Designing a minibinder against very short patch repair endonuclease

The target was a bacterial very short patch repair endonuclease, with this sequence: MSRVRSADTVPEIAFRRALWAIGLRYRVRARLPGTPDLAFPKLRLTIFVDGCFWHACPRHYGEPKSNVGFWRTKIAANRERDRRVNRELRKLGWRVVRIWEHELRENLPGAVARIRQLLTRAAAT

The starting binder had this sequence: MTQLEHMLHYVEKAAATPPGDRRFREYADEFFRYAQADPDGLSDSDDRRLEKDPEVHAFIRDVMRMR

Predicted structure:
């Protein structure tokens, strides 16, 4: 039973729709290190939407009360993977933006404006 | 079954338990057993699948409430 596609969440869907509505033409499922949620190939920009728990968001992460050793290790591994993926993408000439899921929930227009600004700067170079 | 498929199986079983049912902890224990069986056995894609699945999100929230 499929509940939600692995690359899509409700805030992420709203983000994609907002970007598309203002003419920003992203790709999904681009074959790149780390499986970015969105990509702009011509401007070499990748976007990751990070869940607050899985990536230890400073504002929303509460350490679990059980299986603490596992969670501590898993979160650390996720953070190291994120750093590695960022380095790999940058080595290949890609710019990387990471956006917290809560930022999309709380200020979607601000997140959209941030991306538009970055794409404008990338196009100028 | 892959490591990811075992983990998702126990998320589904845990989600089907009634509130307060002691089997929730049993299924959660199996989830963590498979998750720890091979620390490098989940690909980047597998990790994103777990992160994005709303049933996994609800399961983690419930696990975080356990003592």

All structures and binding changes described here were predicted by computation for each variant, not measured.

Trial 1 applied D47L+K52T to the starting design, which served as the reference, meaning the best design so far. Both positions lay in the binder's third helix. D47 formed salt bridges with target K74 and R81, while K52 paired with target E12 and D37 and hydrogen-bonded to the backbone of target V49. The variant was dropped, as it was predicted to bind worse. No reliable pose emerged. Losing charge pairs was a plausible cause, though the swaps could not be judged separately.

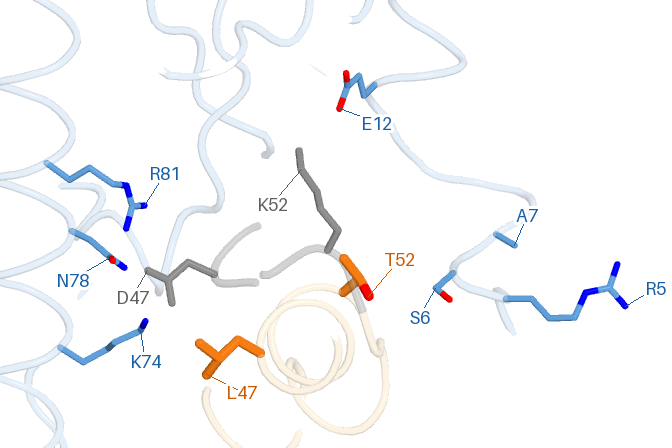
D47L+K52T near target E12, K74 and R81, with old side chains in gray, new ones in orange and target residues in blue. The close-ups each come from a single predicted structure, whose polar contacts are dashed; the description keeps to bonds found in a majority of the models.

Trial 2 tested R49D+P54L. Binder R49, in the third helix, had no lasting contact with the target, and P54, in the fourth, only grazed target V4. The predicted effect was affinity-reducing. The model could not place the binder with confidence, and the sparse original contacts did not explain the loss.

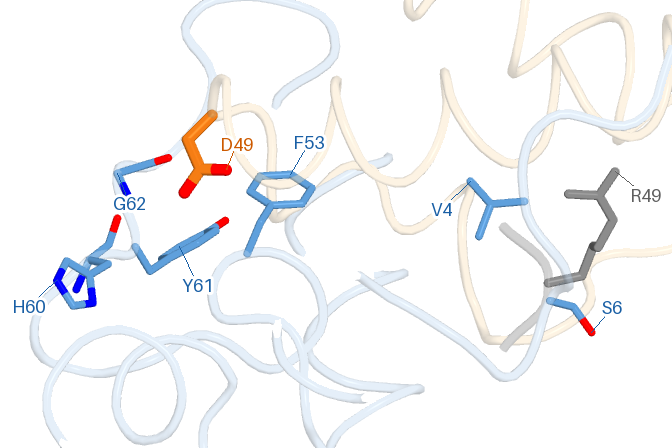
R49D laid onto the earlier design's pose, with target V4, S6 and F53.

Trial 3 combined R49E+E51V. Unlike R49, binder E51 was closely engaged: it packed against target W54 and hydrogen-bonded to target H55 and the G51 backbone, though it sat near the like charge of target D50. Our calculations indicated that the pair disfavored complex formation. The pose was uncertain. Valine would relieve the repulsion but offers no side-chain hydrogen bonds, perhaps a poor exchange.

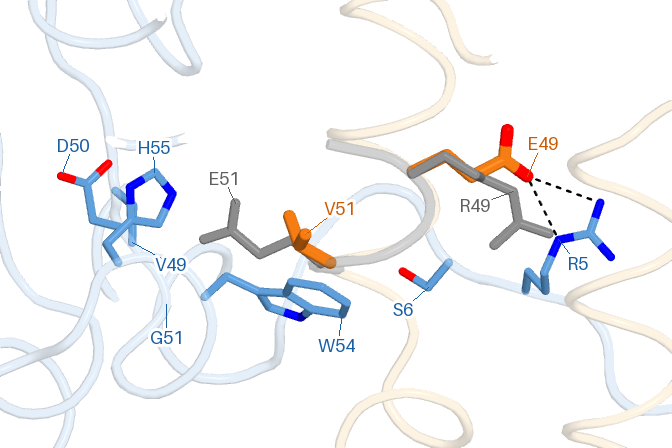
R49E+E51V with target D50, G51, W54 and H55.

Trial 4 was K52L+E55L, replacing the lysine that paired with target E12 and D37 and a fourth-helix glutamate with no consistent partner. Predicted binding went down. No dependable pose was found. Leucine cannot form salt bridges, which made position 52 the likelier cause.

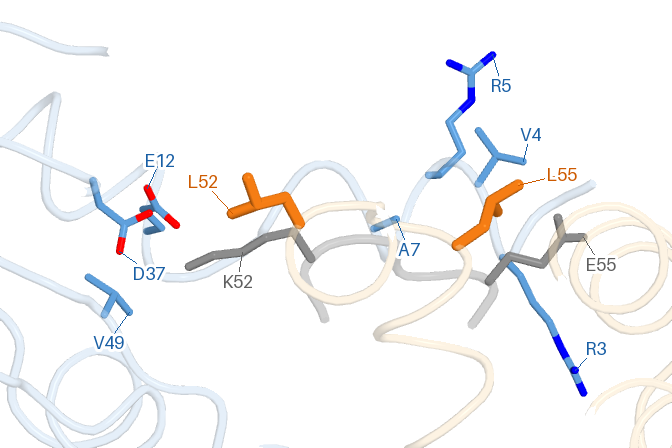
K52L+E55L with target E12, D37 and V49.

Trial 5 made the single swap M64L in the fourth helix, where methionine rested on target F53 and P64. The variant showed no predicted gain or loss. In a shifted pose, leucine packed on F53 alone. Binder H57 gained a hydrogen bond to target E101, while binder R48 lost both its salt bridge to target D50 and its unfavorable proximity to target R98. These changes may have canceled out, and the reference stayed.

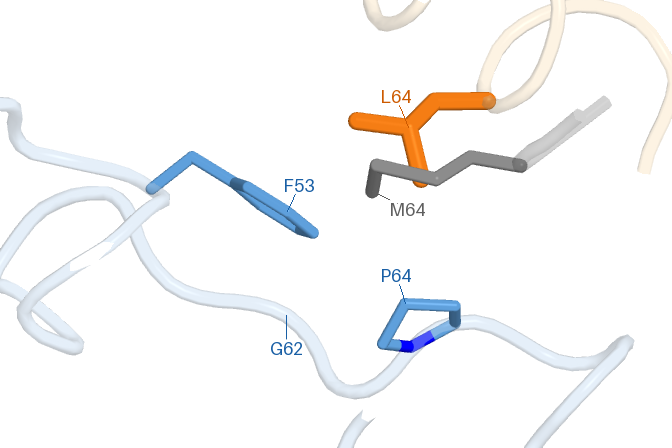
M64L with target F53, G62 and P64.

Trial 6 put K52H at the lysine linking target E12, D37 and the V49 backbone. The computed effect was affinity-neutral, and the swap was not kept. Histidine can donate a hydrogen bond, but the pose was too uncertain to show whether it did, so this was weak evidence of tolerance.

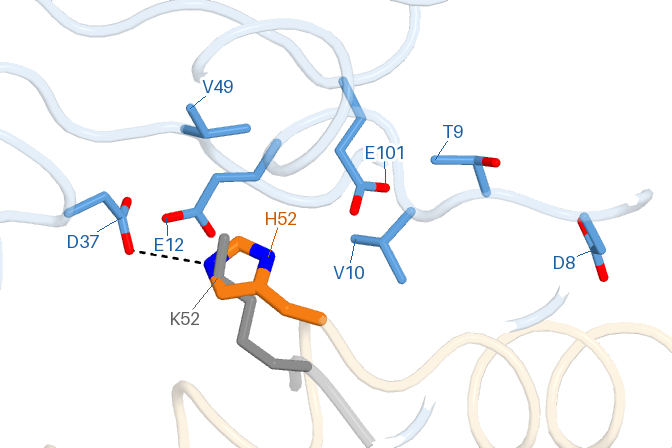
K52H with target E12, D37 and V49.

Trial 7 paired K52T+E55Q, changing the same salt-bridging lysine and the unengaged glutamate nearby. Calculations suggested that this hindered complex formation. The binder had no well-defined placement. Threonine, short and uncharged, was probably a poor match for the target's acidic patch, although E55Q could have contributed.

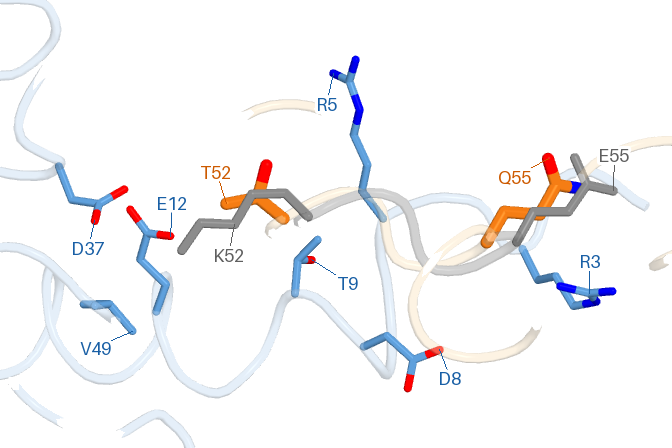
K52T+E55Q with target E12, D37 and V49.

Trial 8 tested A35R+K52F. Binder A35, in the second helix, packed on target F70, while K52 held the target's acidic pair. Expected binding fell. Without a trustworthy pose, either crowding by arginine or the loss of lysine's polar contacts could have been responsible.

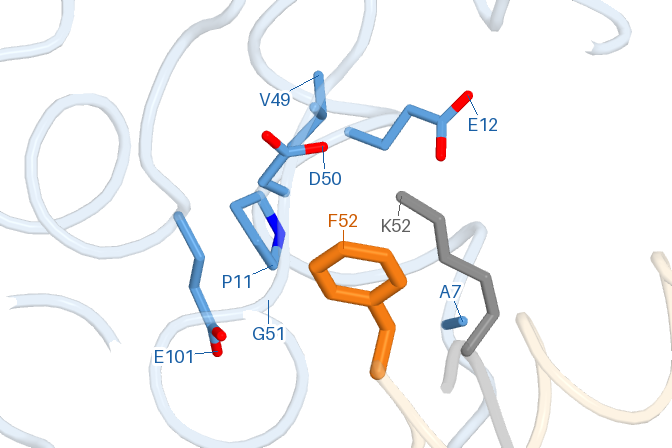
K52F with target E12, V49 and D50.

Trial 9 tried K52I alone, at the contact with target E12, D37 and V49. The variant was set aside for weaker predicted binding. Its pose was unresolved, but the loss belonged to this one swap. A hydrocarbon side chain presumably left the target's carboxylates and backbone without a partner.

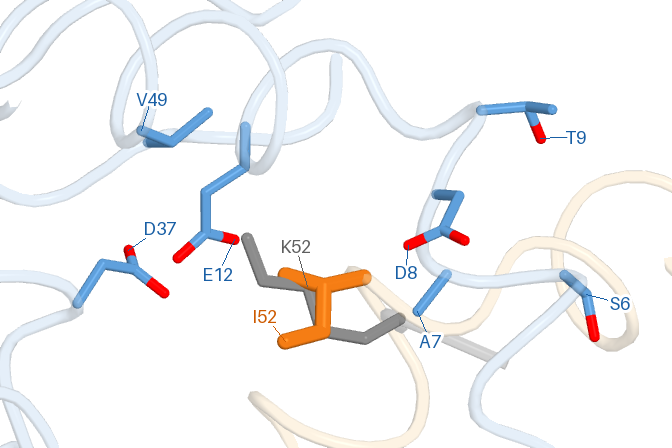
K52I with target E12, D37 and V49.

Trial 10 isolated K52T at that same acidic site. The prediction marked it as affinity-reducing. Again no pose was convincing. Polarity alone was evidently insufficient, perhaps because threonine lacks reach, and this swap could by itself have accounted for the losses in trials 1 and 7.

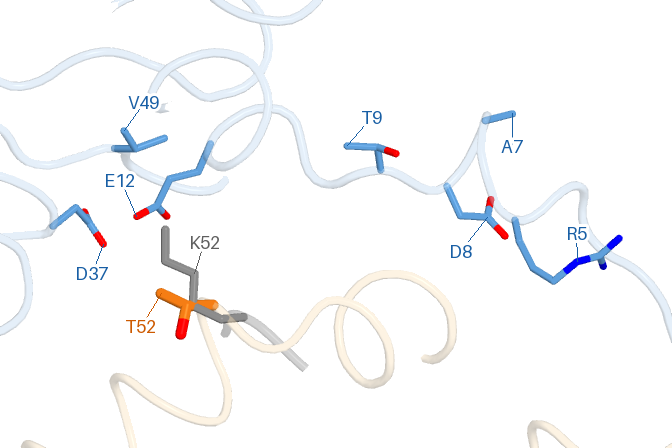
K52T with target E12, D37 and V49.

Trial 11 combined E51R+K52T, altering the glutamate against target W54 and H55 and the lysine against target E12 and D37. Our calculations indicated that the complex became less favorable. No secure pose resulted. Arginine might in principle pair with target D50, but it did not rescue K52T, and its own effect remained unknown.

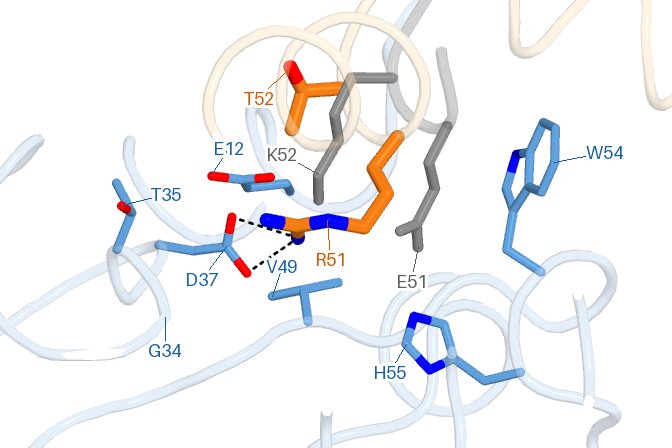
E51R+K52T with target E12, D37, W54 and H55.

Trial 12 introduced L50Y+K52Y in the third helix, where L50 only brushed target W54 and K52 made its salt bridges. Modelled binding declined. The placement was unreliable, leaving added bulk and lost charge as possible explanations.

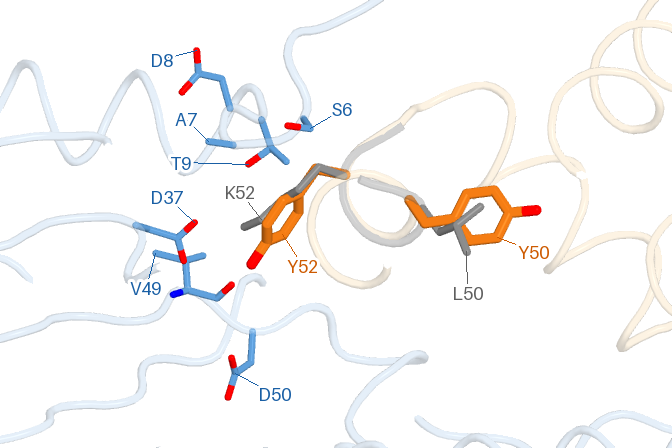
L50Y+K52Y laid onto the earlier design's pose, with target D37, V49 and D50.

Trial 13 joined K52H+P54L, replacing the lysine at target E12 and D37 and the proline skimming target V4. The variant neither gained nor lost in predicted binding, and the reference stood. The pose shifted, and neither new residue kept a stable contact. The contacts did not explain why losing the salt bridges cost so little here.

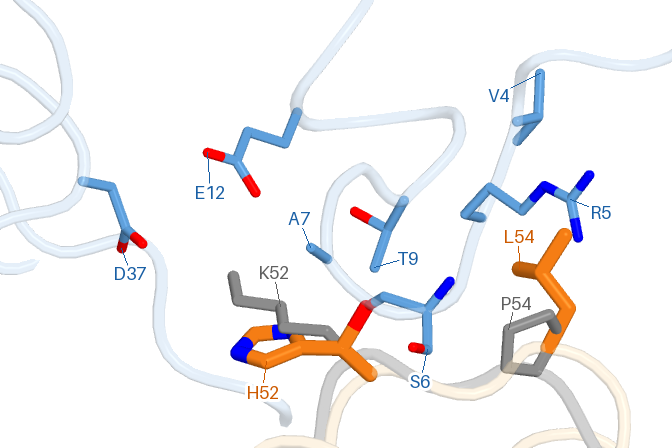
K52H+P54L with target V4, E12 and D37.

Trial 14 made the swap F32V in the second helix, where phenylalanine packed against target N67, F70 and W71. The predicted effect was strongly affinity-enhancing, and this variant became the reference. Valine kept N67 and F70 but gave up W71, which binder F31 now packed against. Binder D29 gained a hydrogen bond to target N67, and binder L50 settled onto target W54. The large ring had probably prevented neighboring residues from seating well, so a smaller hydrophobic side chain improved the overall fit.

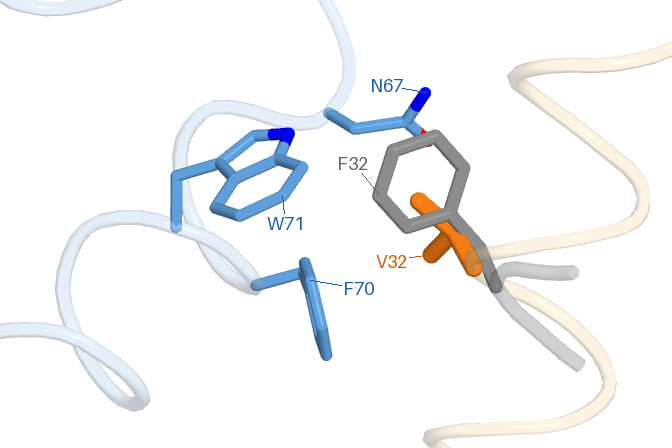
F32V with target N67, F70 and W71.

Trial 15 added R49E+H57Y to the new reference. R49 still lacked a regular partner, while H57, in the fourth helix, hydrogen-bonded to target E101. Calculations found the pair neutral toward complex formation, and it was not carried forward. E49 stayed unengaged, whereas tyrosine kept the hydrogen bond and packed on target F53 and E101. Binder V32 and M64 reached target W71, binder R61 met target F53, and M64 left target G62. The extra packing brought no clear benefit, for reasons the contacts did not reveal.

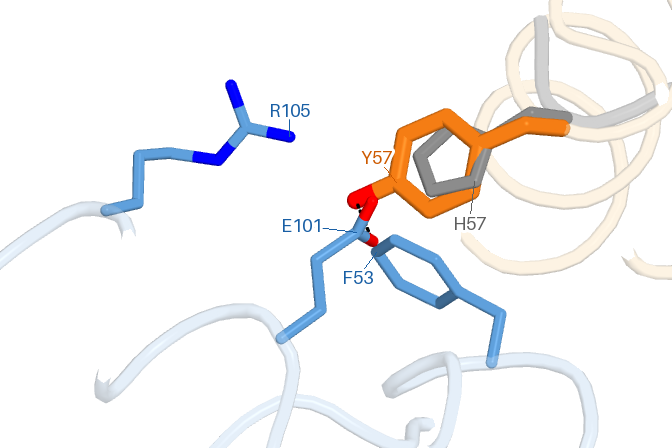
H57Y with target F53, E101 and R105.

Trial 16 tested K52H+R67Y. K52 still engaged target E12, D37 and V49, and R67, at the binder's C-terminus, lightly touched target K65. Predicted binding dropped sharply. Histidine retained the V49 backbone hydrogen bond but lost the salt bridges, while tyrosine remained marginal at K65. The lost charge pairs were the visible suspect. However, K52H had been neutral in the starting design, so either lysine mattered more alongside V32 or R67Y contributed.

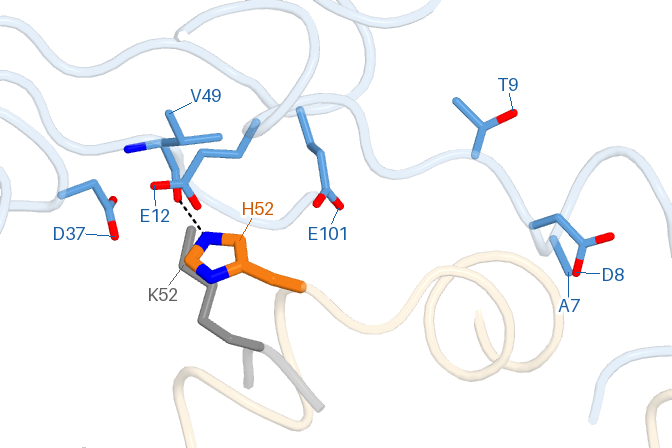
K52H with target E12, D37 and V49.

Trial 17 brought S45A+D47E to the third helix. S45 had no persistent contact, and D47 paired with target K74 and R81. The variant was a keeper, predicted to bind better, and became the reference with F32V retained. Glutamate preserved the salt bridges and also packed along R81, alanine grazed target T35, and binder V56 gained packing on target W54. Glutamate's extra reach may have suited the basic patch, and alanine generally stabilizes helices, but neither swap was tested alone.

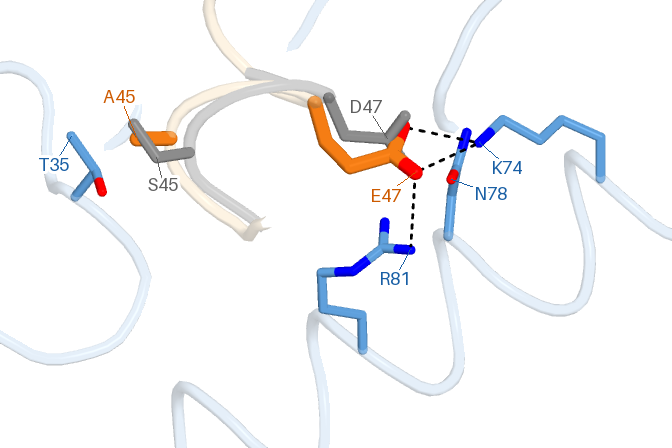
S45A+D47E with target T35, K74 and R81.

Trial 18 tried V32F+D53N. V32 packed on target N67 and F70, while D53, in the loop before the fourth helix, had no settled contact. The computed effect was strongly affinity-reducing, and the reference was unchanged. Phenylalanine regained target W71 and asparagine just reached target S6, but the pose shifted, and the contacts that binder D29, F31 and L50 had gained in trial 14 vanished. This mirror image pointed to bulk at position 32, although D53N could not be excluded.

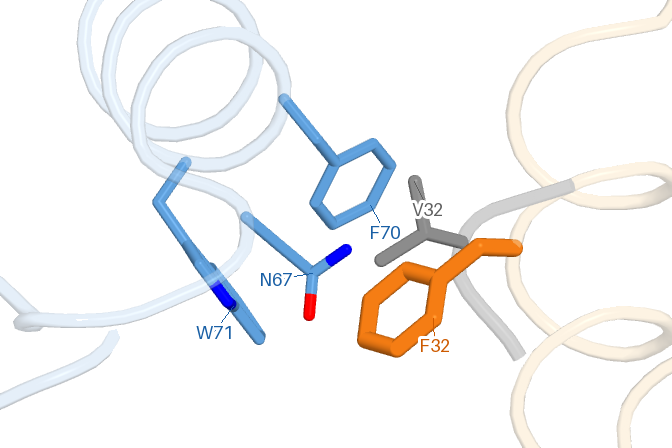
V32F with target N67, F70 and W71.

Trial 19 combined H57N+M64L in the fourth helix. In this reference H57 no longer had a steady partner, and M64 packed on target F53 and G62. Our calculations indicated that the pair favored complex formation, and it became the reference. Asparagine hydrogen-bonded to target W54, and leucine packed on target F53 and P64. Binder E51 lost its hydrogen bond to the target G51 backbone, but escaped the repulsion from target D50 and gained a salt bridge with target R81. Better polar pairing probably helped. M64L had been neutral alone, but in a different background, so the credit could not be divided.

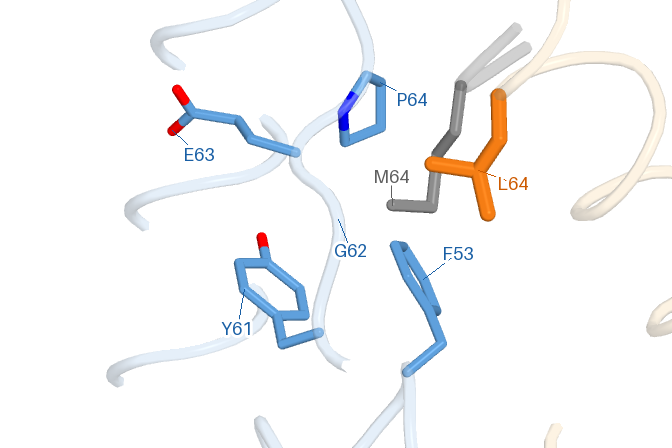
M64L with target F53, G62 and P64.

The best design carried F32V+S45A+D47E+H57N+M64L. It was predicted to bind far better than the start, with a confidently modelled interface. Its sequence was: MTQLEHMLHYVEKAAATPPGDRRFREYADEFVRYAQADPDGLSDADERRLEKDPEVNAFIRDVLRMR

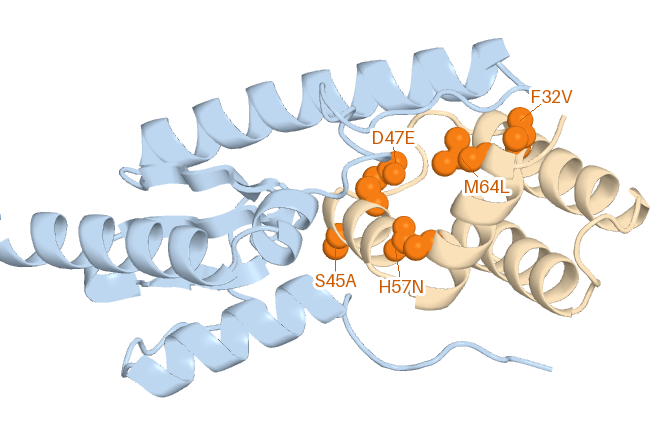
The whole final complex, with the target in pale blue, the binder in pale orange and side chains that differ from the start as orange spheres.

For this target, the predictions favored matched charges along the binder's third helix, flanked by well-fitted hydrophobic packing. Binder D44, E47 and E51 supplied acids for the target's K74, R81 and R84, while binder R48 and K52 supplied long basic side chains for the target's E12, D37, D50 and V49 backbone. No replacement improved on lysine at 52. In the second helix, the predictions preferred a compact hydrophobic residue at 32, with binder F31 on target W71, A35 and Q36 on target F70, and D29 hydrogen-bonded to target N67. In the fourth, aliphatic V56, I60, V63 and L64 covered target F53, W54, P64 and W71, with a small polar residue, N57, bonding to W54. The predictions argued against phenylalanine at 32, against threonine or hydrophobic residues at 52, and against assuming that more contacts meant a better fit.